# Side-chain recognition at a helical surface of a PHP domain protein

A surface that mixes hydrophobic, polar and charged groups sets a binder a difficult chemical problem: it must cover the nonpolar side chains while compensating the polar ones for the water they lose. The site considered here, on a PHP domain protein from Caldicellulosiruptor, is such a surface. Its helices present leucine, methionine and tryptophan alongside asparagine, histidine and lysine, and its loops add carboxylates.

Target sequence: MKLYYDLHIHSLLSPCADNDMTPHNIINMAKLKGLDVISVTDHNCTLNLESFLEVANLLDILFIPGVEIETEEEIHVLLYFKHKDVCIIREFQGIIEKHLPFIKLREDIYGNQYIVDTQDNVIGSYEKLLLQPLSLSLKQIYEISKFYNMVFVPAHINRQSFGVIGRLGFLPEELIDLTFLEVSKITEIEFAKFLPQNRNYVFLHSSDAHHLWEINEREFFIESDILYTIFFD

Starting binder, a helical miniprotein of 87 residues: DTRFQKEAWNRLMRIYNDLTLRELDRRHGRHHHHGRRSLGKIEEEVKAILAAHAKVMAGGDDSEESQHLSRIIAMIAAAAFALLALL

In silico complex, binder last:
Amino acid sequence: MKLYYDLHIHSLLSPCADNDMTPHNIINMAKLKGLDVISVTDHNCTLNLESFLEVANLLDILFIPGVEIETEEEIHVLLYFKHKDVCIIREFQGIIEKHLPFIKLREDIYGNQYIVDTQDNVIGSYEKLLLQPLSLSLKQIYEISKFYNMVFVPAHINRQSFGVIGRLGFLPEELIDLTFLEVSKITEIEFAKFLPQNRNYVFLHSSDAHHLWEINEREFFIESDILYTIFFD
Amino acid sequence: DTRFQKEAWNRLMRIYNDLTLRELDRRHGRHHHHGRRSLGKIEEEVKAILAAHAKVMAGGDDSEESQHLSRIIAMIAAAAFALLALL
């Protein structure tokens, strides 16, 4: 059975995203576009995931909790929880906060970092700038993701900025055995010749949406057996 | 150039979200009477947004973004009308 997806969406917690990127707006837009499964992956922060989990349950859409980590090398990686255990998600948030340098958010430069409840009301704002690298390397983030049994996906590898190929010129040896790599709709660099030729990757095509209209159309899918096997334990 | 379409889109989304919650409440026998706009006034607003959008689009904006937004505006409005008919 085909599951149409978008696994790379930013909420109003991400300072580069529109303040209308709320749980109800995102989930209802995904449903209107005929998507079966979504993930919200804010920059370096999980604090809106609890509200998204509740609204996704209310509105009956499959939701995978996620986060987009910026590594010390300035590479973006998507991490996905295979579960909905809020206590574990909060524990992981603590690891992010421990390694996120204290730089105060400048709203006049970067925008807002709003935390919302299940009714789309702003209930707080995250004080530290989220648009910065953590003090953790790509390798360290990969090892932490394995400890937490997460799905690890290098983001938009065909982009010059923040993609593993654009930043390093190759896929590091420790990542050769990954299943998924994300490819952006906008190609800035050729990447295929920099991947191991004896390995077949599954390419995810997600939106990196920062505005509601950027959320994927009903175009890209994963077979349900594959999705449930890999993204849920 | 697409600023009007984005505002129309956002207004329609807020209407659609409200109607979705009202339908969910109706299915579960919940009643929330205070502070809600009448369904008739909501329908009038949806029609007004579509009419204003049609006038803007008569100006001939052919950009890919504008065409994409026009399709989505039509989809949201159609979904809103479907919910209004159920309510």

Initially, helix 1 of the binder meets target residues Asp20, His24, Asn25, Asn28, Leu58 and Leu212, while helix 3 lies against the target's Met29, Leu32 and Trp213. Each design makes one replacement in the binder and is compared with the parent sequence, meaning the best design up to that point. All structures, and all gains, losses and unchanged results, are estimated by computation rather than measured.

## 1. Glu43Ala

The predicted effect of Glu43Ala is neutral. Position 43 lies in binder helix 2, where neither glutamate nor alanine keeps up any contact with the target, so removing the carboxylate costs no interaction at the interface. The starting sequence remains the parent.

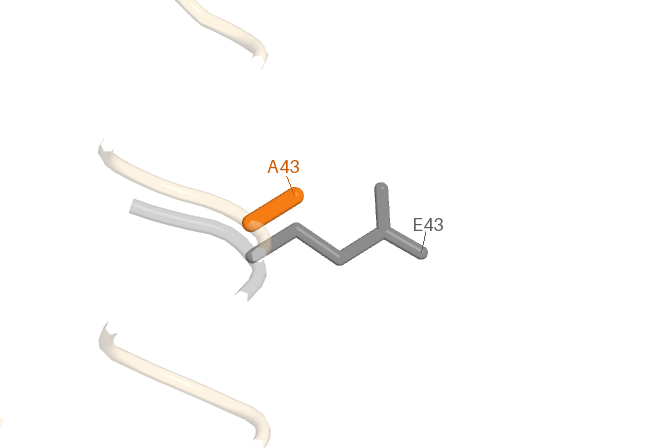
Glu43Ala, with the old side chain in gray and the new one in orange; target residues, blue in the close-ups, are too distant to appear here. Throughout, dashed lines are the polar contacts of just the one model drawn; the text goes by what most predictions agree on, which may be fewer bonds.

## 2. Tyr16Arg

Tyr16Arg is computed to be strongly unfavorable and is not retained. In the parent, this helix 1 tyrosine rests against target Asn28; with arginine, the binder cannot be placed reliably on the target. A flexible cation may be a poor substitute for a broad aromatic face, although there are no dependable new contacts against which to check this idea.

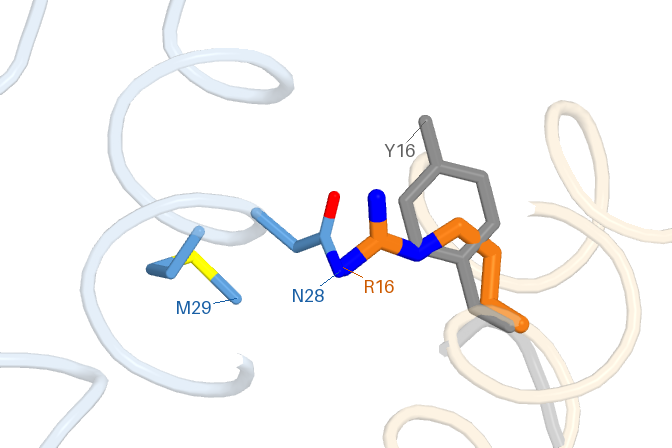
Tyr16Arg, superimposed on the parent's pose, with target Asn28 and Met29.

## 3. His68Pro

With His68Pro, computed binding is essentially unchanged, and the parent stays. The helix 3 histidine only grazes target Trp213, and proline has no lasting contact. Proline usually disturbs helices, so its tolerance here suggests that the interface depends little on this part of the backbone.

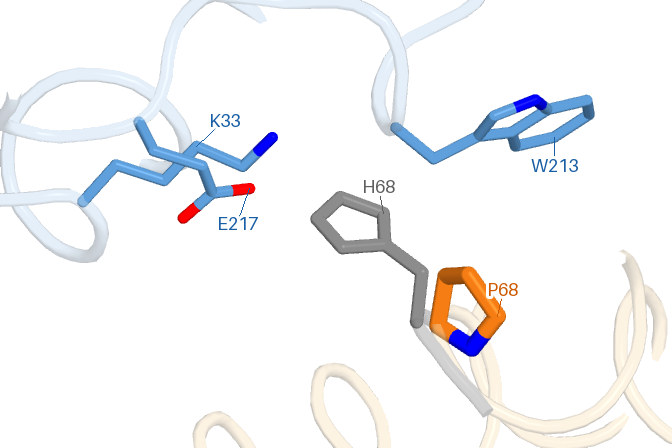
His68Pro with target Lys33, Trp213 and Glu217.

## 4. Met13Pro

Computed binding goes down sharply with Met13Pro, which is discarded. Methionine extends from helix 1 to target Asn25, whereas the variant has no well-defined bound arrangement. Proline lacks both that reach and the backbone amide hydrogen needed for a helical hydrogen bond, and either deficit could contribute.

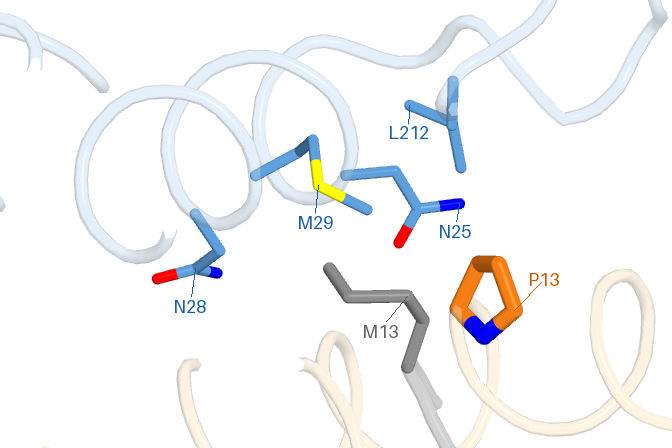
Met13Pro with target Asn25, Asn28, Met29 and Leu212.

## 5. Met13Tyr

Met13Tyr has a large negative predicted effect, so methionine is kept. The parent's contact with target Asn25 again gives way to an uncertain placement of the whole binder. Since tyrosine is compatible with a helix, backbone disruption is unlikely to explain both results at this position. A rigid ring probably fits poorly where a flexible chain can adapt.

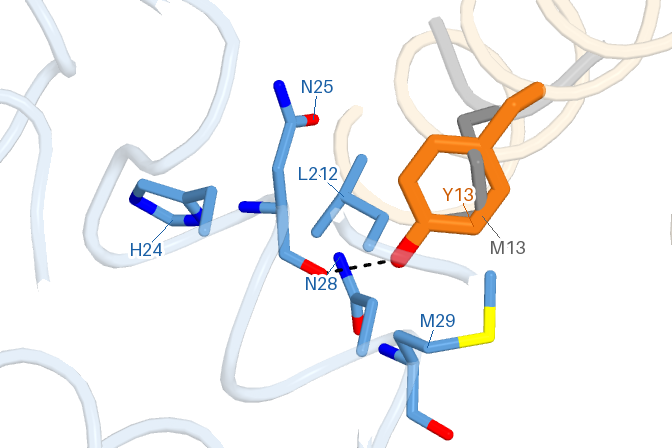
Met13Tyr with target His24, Asn25, Asn28, Met29 and Leu212.

## 6. His53Met

His53Met is computed to be unfavorable and is not carried forward. Neither side chain at this helix 2 position engages the target persistently, so the contacts do not explain the loss. An indirect effect on the binder's fold is possible.

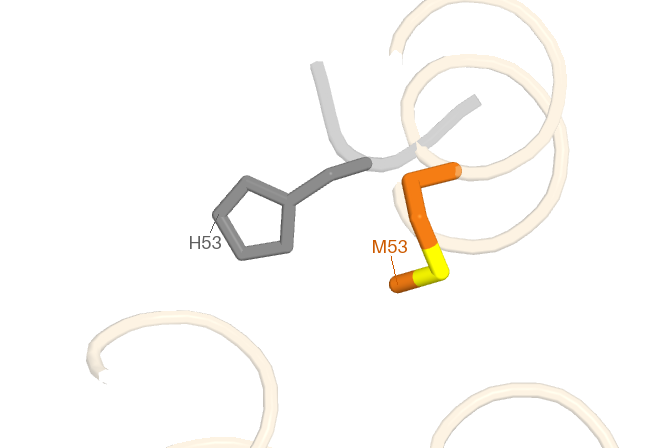
His53Met, with no target residue near enough to be shown.

## 7. Lys6Val

Lys6Val leaves computed binding about where it was. The helix 1 lysine brushes target Trp213, and the shorter valine makes no sustained contact. So marginal an interaction appears dispensable in this parent, which keeps its lysine.

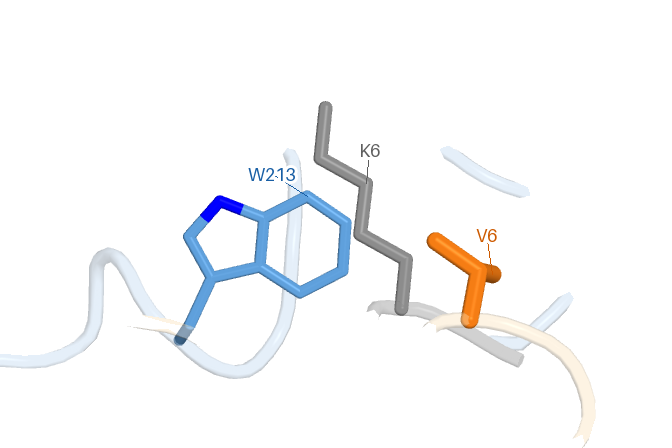
Lys6Val with target Trp213.

## 8. Asn10Lys

Computed binding goes up with Asn10Lys. The helix 1 asparagine hydrogen-bonds to Asp20 in a target loop; lysine lies against the same residue and forms a salt bridge with it. Pairing the carboxylate with a full positive charge is a plausible source of the gain. Binder Met75 also acquires contacts with target Met29 and Lys33, so a wider adjustment may contribute. This design becomes the parent sequence.

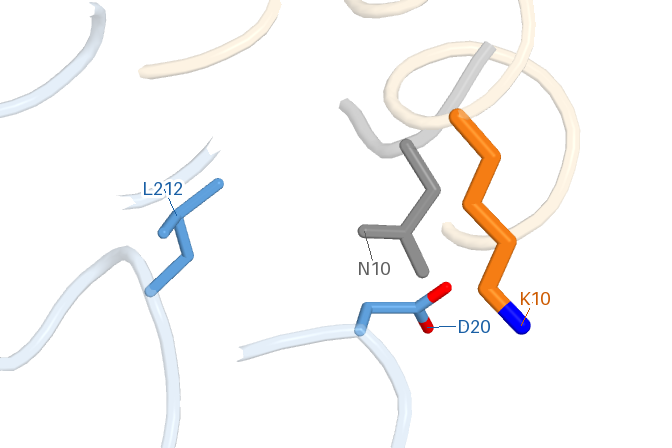
Asn10Lys with target Asp20 and Leu212.

## 9. Ile72Ser

The predicted effect of Ile72Ser is negative, and isoleucine stays. From helix 3 it covers target Met29 and Trp213, whereas serine scarcely reaches the tryptophan. Binder Met13 also loses target Asn28, and binder Met75 loses target Met29 and Lys33. A small hydroxyl side chain seems unable to fill this hydrophobic patch or support the surrounding packing.

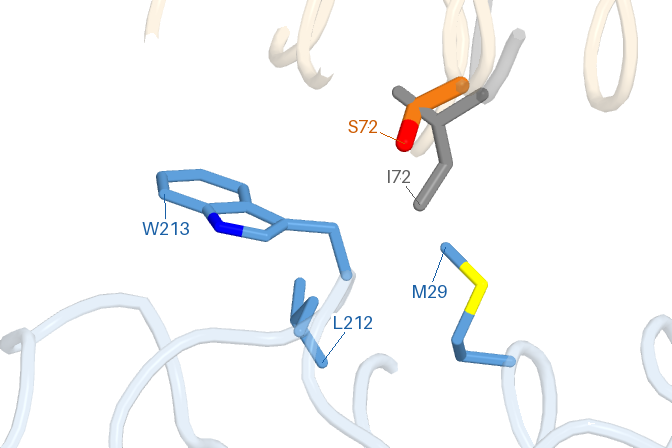
Ile72Ser with target Met29, Leu212 and Trp213.

## 10. Ala79Tyr

Ala79Tyr is computed to be highly unfavorable and is dropped. Both residues contact target Leu32 from helix 3, so the ring finds no new partner, while binder Met75 parts from target Met29. Crowding is a reasonable inference, though these modest contact changes do not account for the size of the loss.

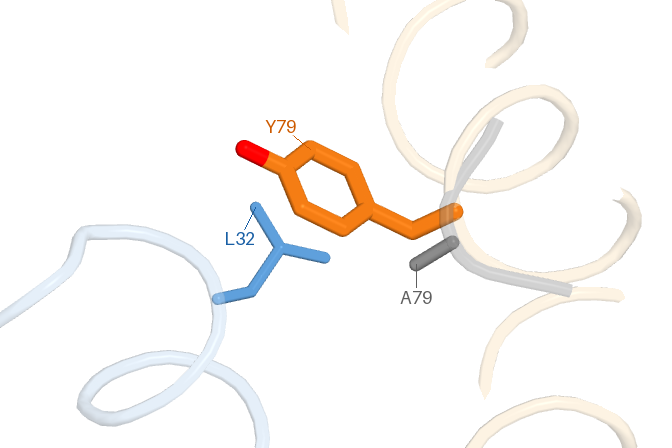
Ala79Tyr with target Leu32.

## 11. Tyr16Met

With Tyr16Met, computed binding goes down, and the parent is kept. Methionine preserves tyrosine's contacts with target Asn28 and Leu32, but the neighboring binder Met13 loses target Asn28 and Met29. Together with the arginine variant, this suggests that the flat ring organizes local packing in a way that flexible chains do not.

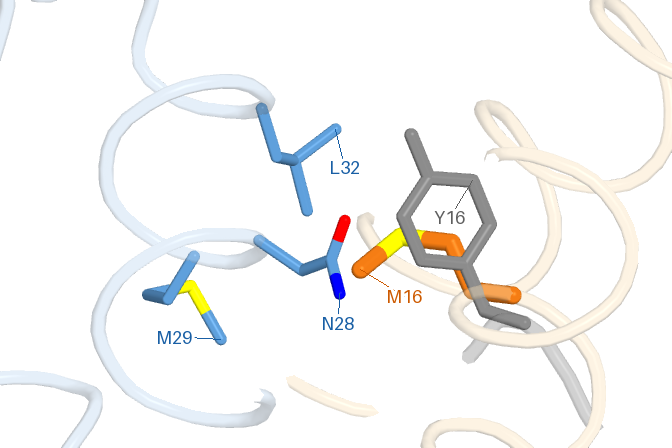
Tyr16Met with target Asn28, Met29 and Leu32.

## 12. Leu21Ser

Leu21Ser has a negative predicted effect and is set aside. The helix 1 leucine sits against target His24, while serine has no regular partner on the target; binder Met75 also loses target Met29. The imidazole ring apparently benefits from a nonpolar neighbor long enough to reach it.

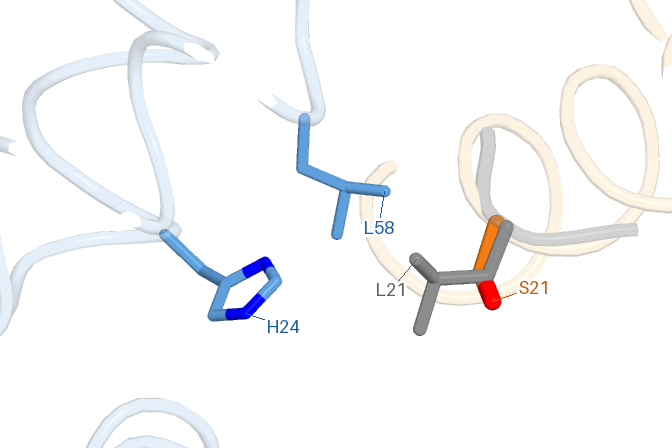
Leu21Ser with target His24 and Leu58.

## 13. Thr20Val

Thr20Val is computed to be favorable and joins Lys10 in the parent sequence. Both side chains make only glancing contact with target Asn28 and Leu59, so no new interaction explains the gain. Valine has nearly the shape of threonine, with a methyl in place of the hydroxyl. It may be cheaper to remove from water, or may suit helix 1 somewhat better.

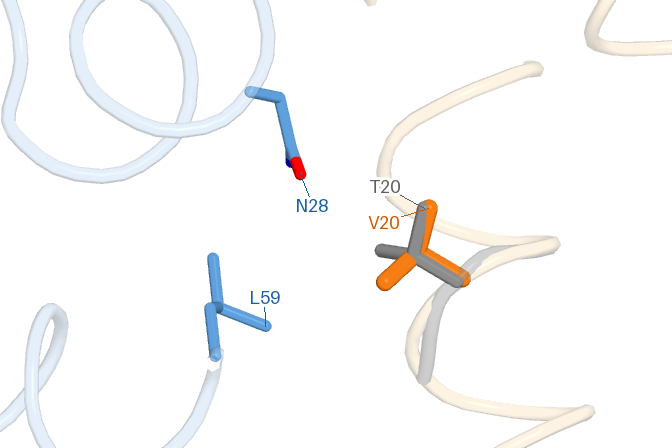
Thr20Val with target Asn28 and Leu59.

## 14. Met13Ala

For Met13Ala the predicted effect is negative, and methionine is retained. In the current parent it touches target Asn25, Asn28, Met29 and Leu212. Alanine keeps just a faint contact with Asn25, and binder Met75 separates from target Met29. Taken with proline and tyrosine, alanine points to a need for both length and flexibility here.

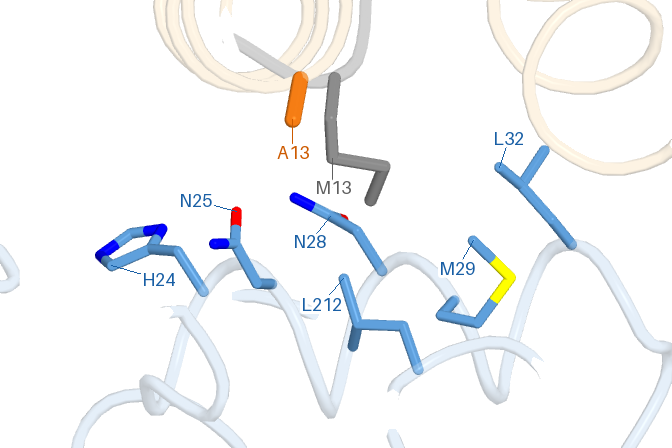
Met13Ala with target His24, Asn25, Asn28, Met29, Leu32 and Leu212.

## 15. Met75Arg

Computed binding goes down with Met75Arg, which is not adopted. The helix 3 methionine lies against target Met29 and Leu32. Arginine keeps Leu32 and forms a salt bridge with target Glu217, but gives up Met29 and brings its charge close to target Lys33. Elsewhere, binder Ala79 gains target Leu32 and binder Met13 loses target Leu212. Repulsion and lost nonpolar contact probably outweigh the new ion pair.

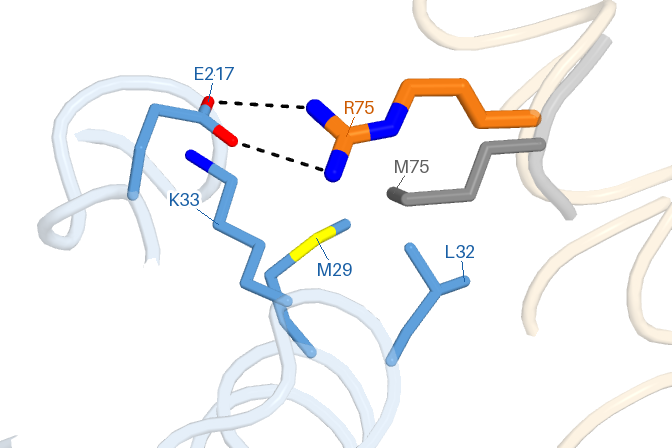
Met75Arg with target Met29, Leu32, Lys33 and Glu217.

## 16. Leu24Ile

Leu24Ile makes no appreciable difference to computed binding, so leucine remains. Its firm contact from helix 1 to target Leu58 becomes a light touch on Leu58 and Leu59, and binder Met13 loses target Leu212. This nonpolar patch seems to tolerate either branching pattern.

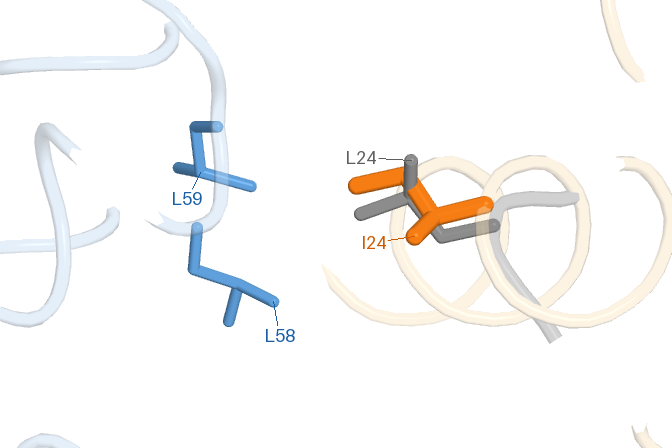
Leu24Ile with target Leu58 and Leu59.

## 17. Leu69Met

Leu69Met is computed to be neutral, leaving the parent unchanged. Either helix 3 side chain rests on target Trp213, presumably offering the indole a similar nonpolar surface. Binder Trp9 loses target Asp20 and binder Met13 loses target Leu212, without evident net cost.

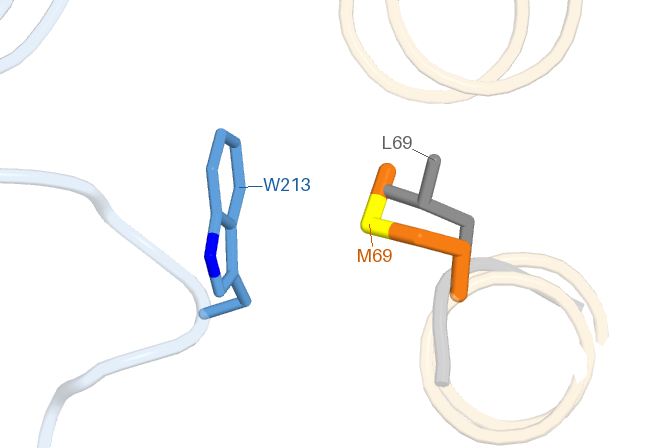
Leu69Met with target Trp213.

## 18. Trp9Ile

The predicted effect of Trp9Ile is strongly positive, and the replacement is kept. The helix 1 tryptophan contacts target Asp20, Leu212 and Trp213, whereas isoleucine contacts only Trp213. However, binder Lys6 and Lys10 now settle against target Trp213, and Lys10 adds a salt bridge with target Asp18. Binder Met13, His68 and Met75 lose their packing against target Leu212, Trp213 and Met29, respectively. The bulky indole may have kept its neighbors from a better fit, which would explain why a residue with fewer partners of its own is preferred.

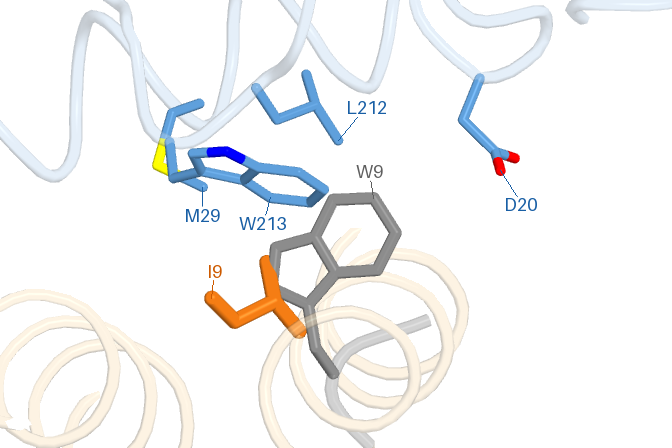
Trp9Ile with target Asp20, Met29, Leu212 and Trp213.

## What the site asks of a binder

The best design overall is Trp9Ile/Asn10Lys/Thr20Val. Its predicted binding is far better than that of the starting sequence, and its interface is modelled with confidence.

Final sequence: DTRFQKEAIKRLMRIYNDLVLRELDRRHGRHHHHGRRSLGKIEEEVKAILAAHAKVMAGGDDSEESQHLSRIIAMIAAAAFALLALL

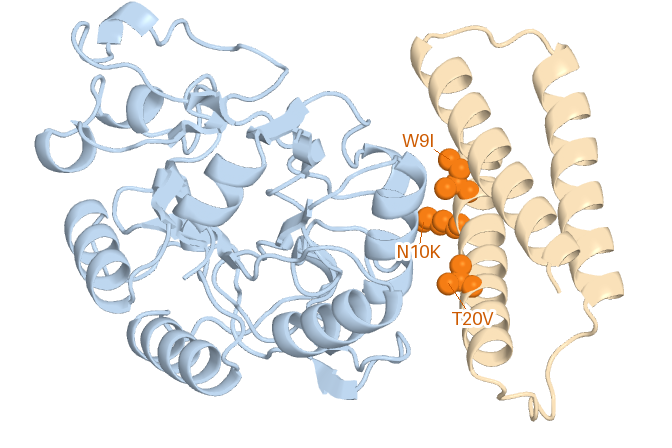
The final complex, with the target in pale blue, the binder in pale orange and the side chains that differ from the start as orange spheres.

Along binder helix 1, the predictions favor positive charge facing the target's acidic loop: Lys10 pairs with target Asp18 and Asp20, and binder Arg14 also pairs with Asp20. They prefer aliphatic isoleucine to tryptophan at position 9, flexible methionine at 13, aromatic tyrosine at 16, valine over threonine at 20, and leucine at 21 against target His24. Binder Asn17 hydrogen-bonds to target Asn25 and Asn28, although its contribution, like that of Arg14, is untested.

On helix 3, the predictions favor hydrophobic Ile72 against target Met29 and Trp213, uncharged Met75 beside target Leu32 and Lys33, and a small residue at 79. Binder positions 24 and 69 accept conservative nonpolar replacements. The changes computed to be harmful are shortening the side chains at 13, 21 or 72, placing proline or tyrosine at 13, exchanging the ring at 16 for a flexible chain, adding bulk at 79, putting a positive charge at 75 and, away from the interface, replacing His53 with methionine.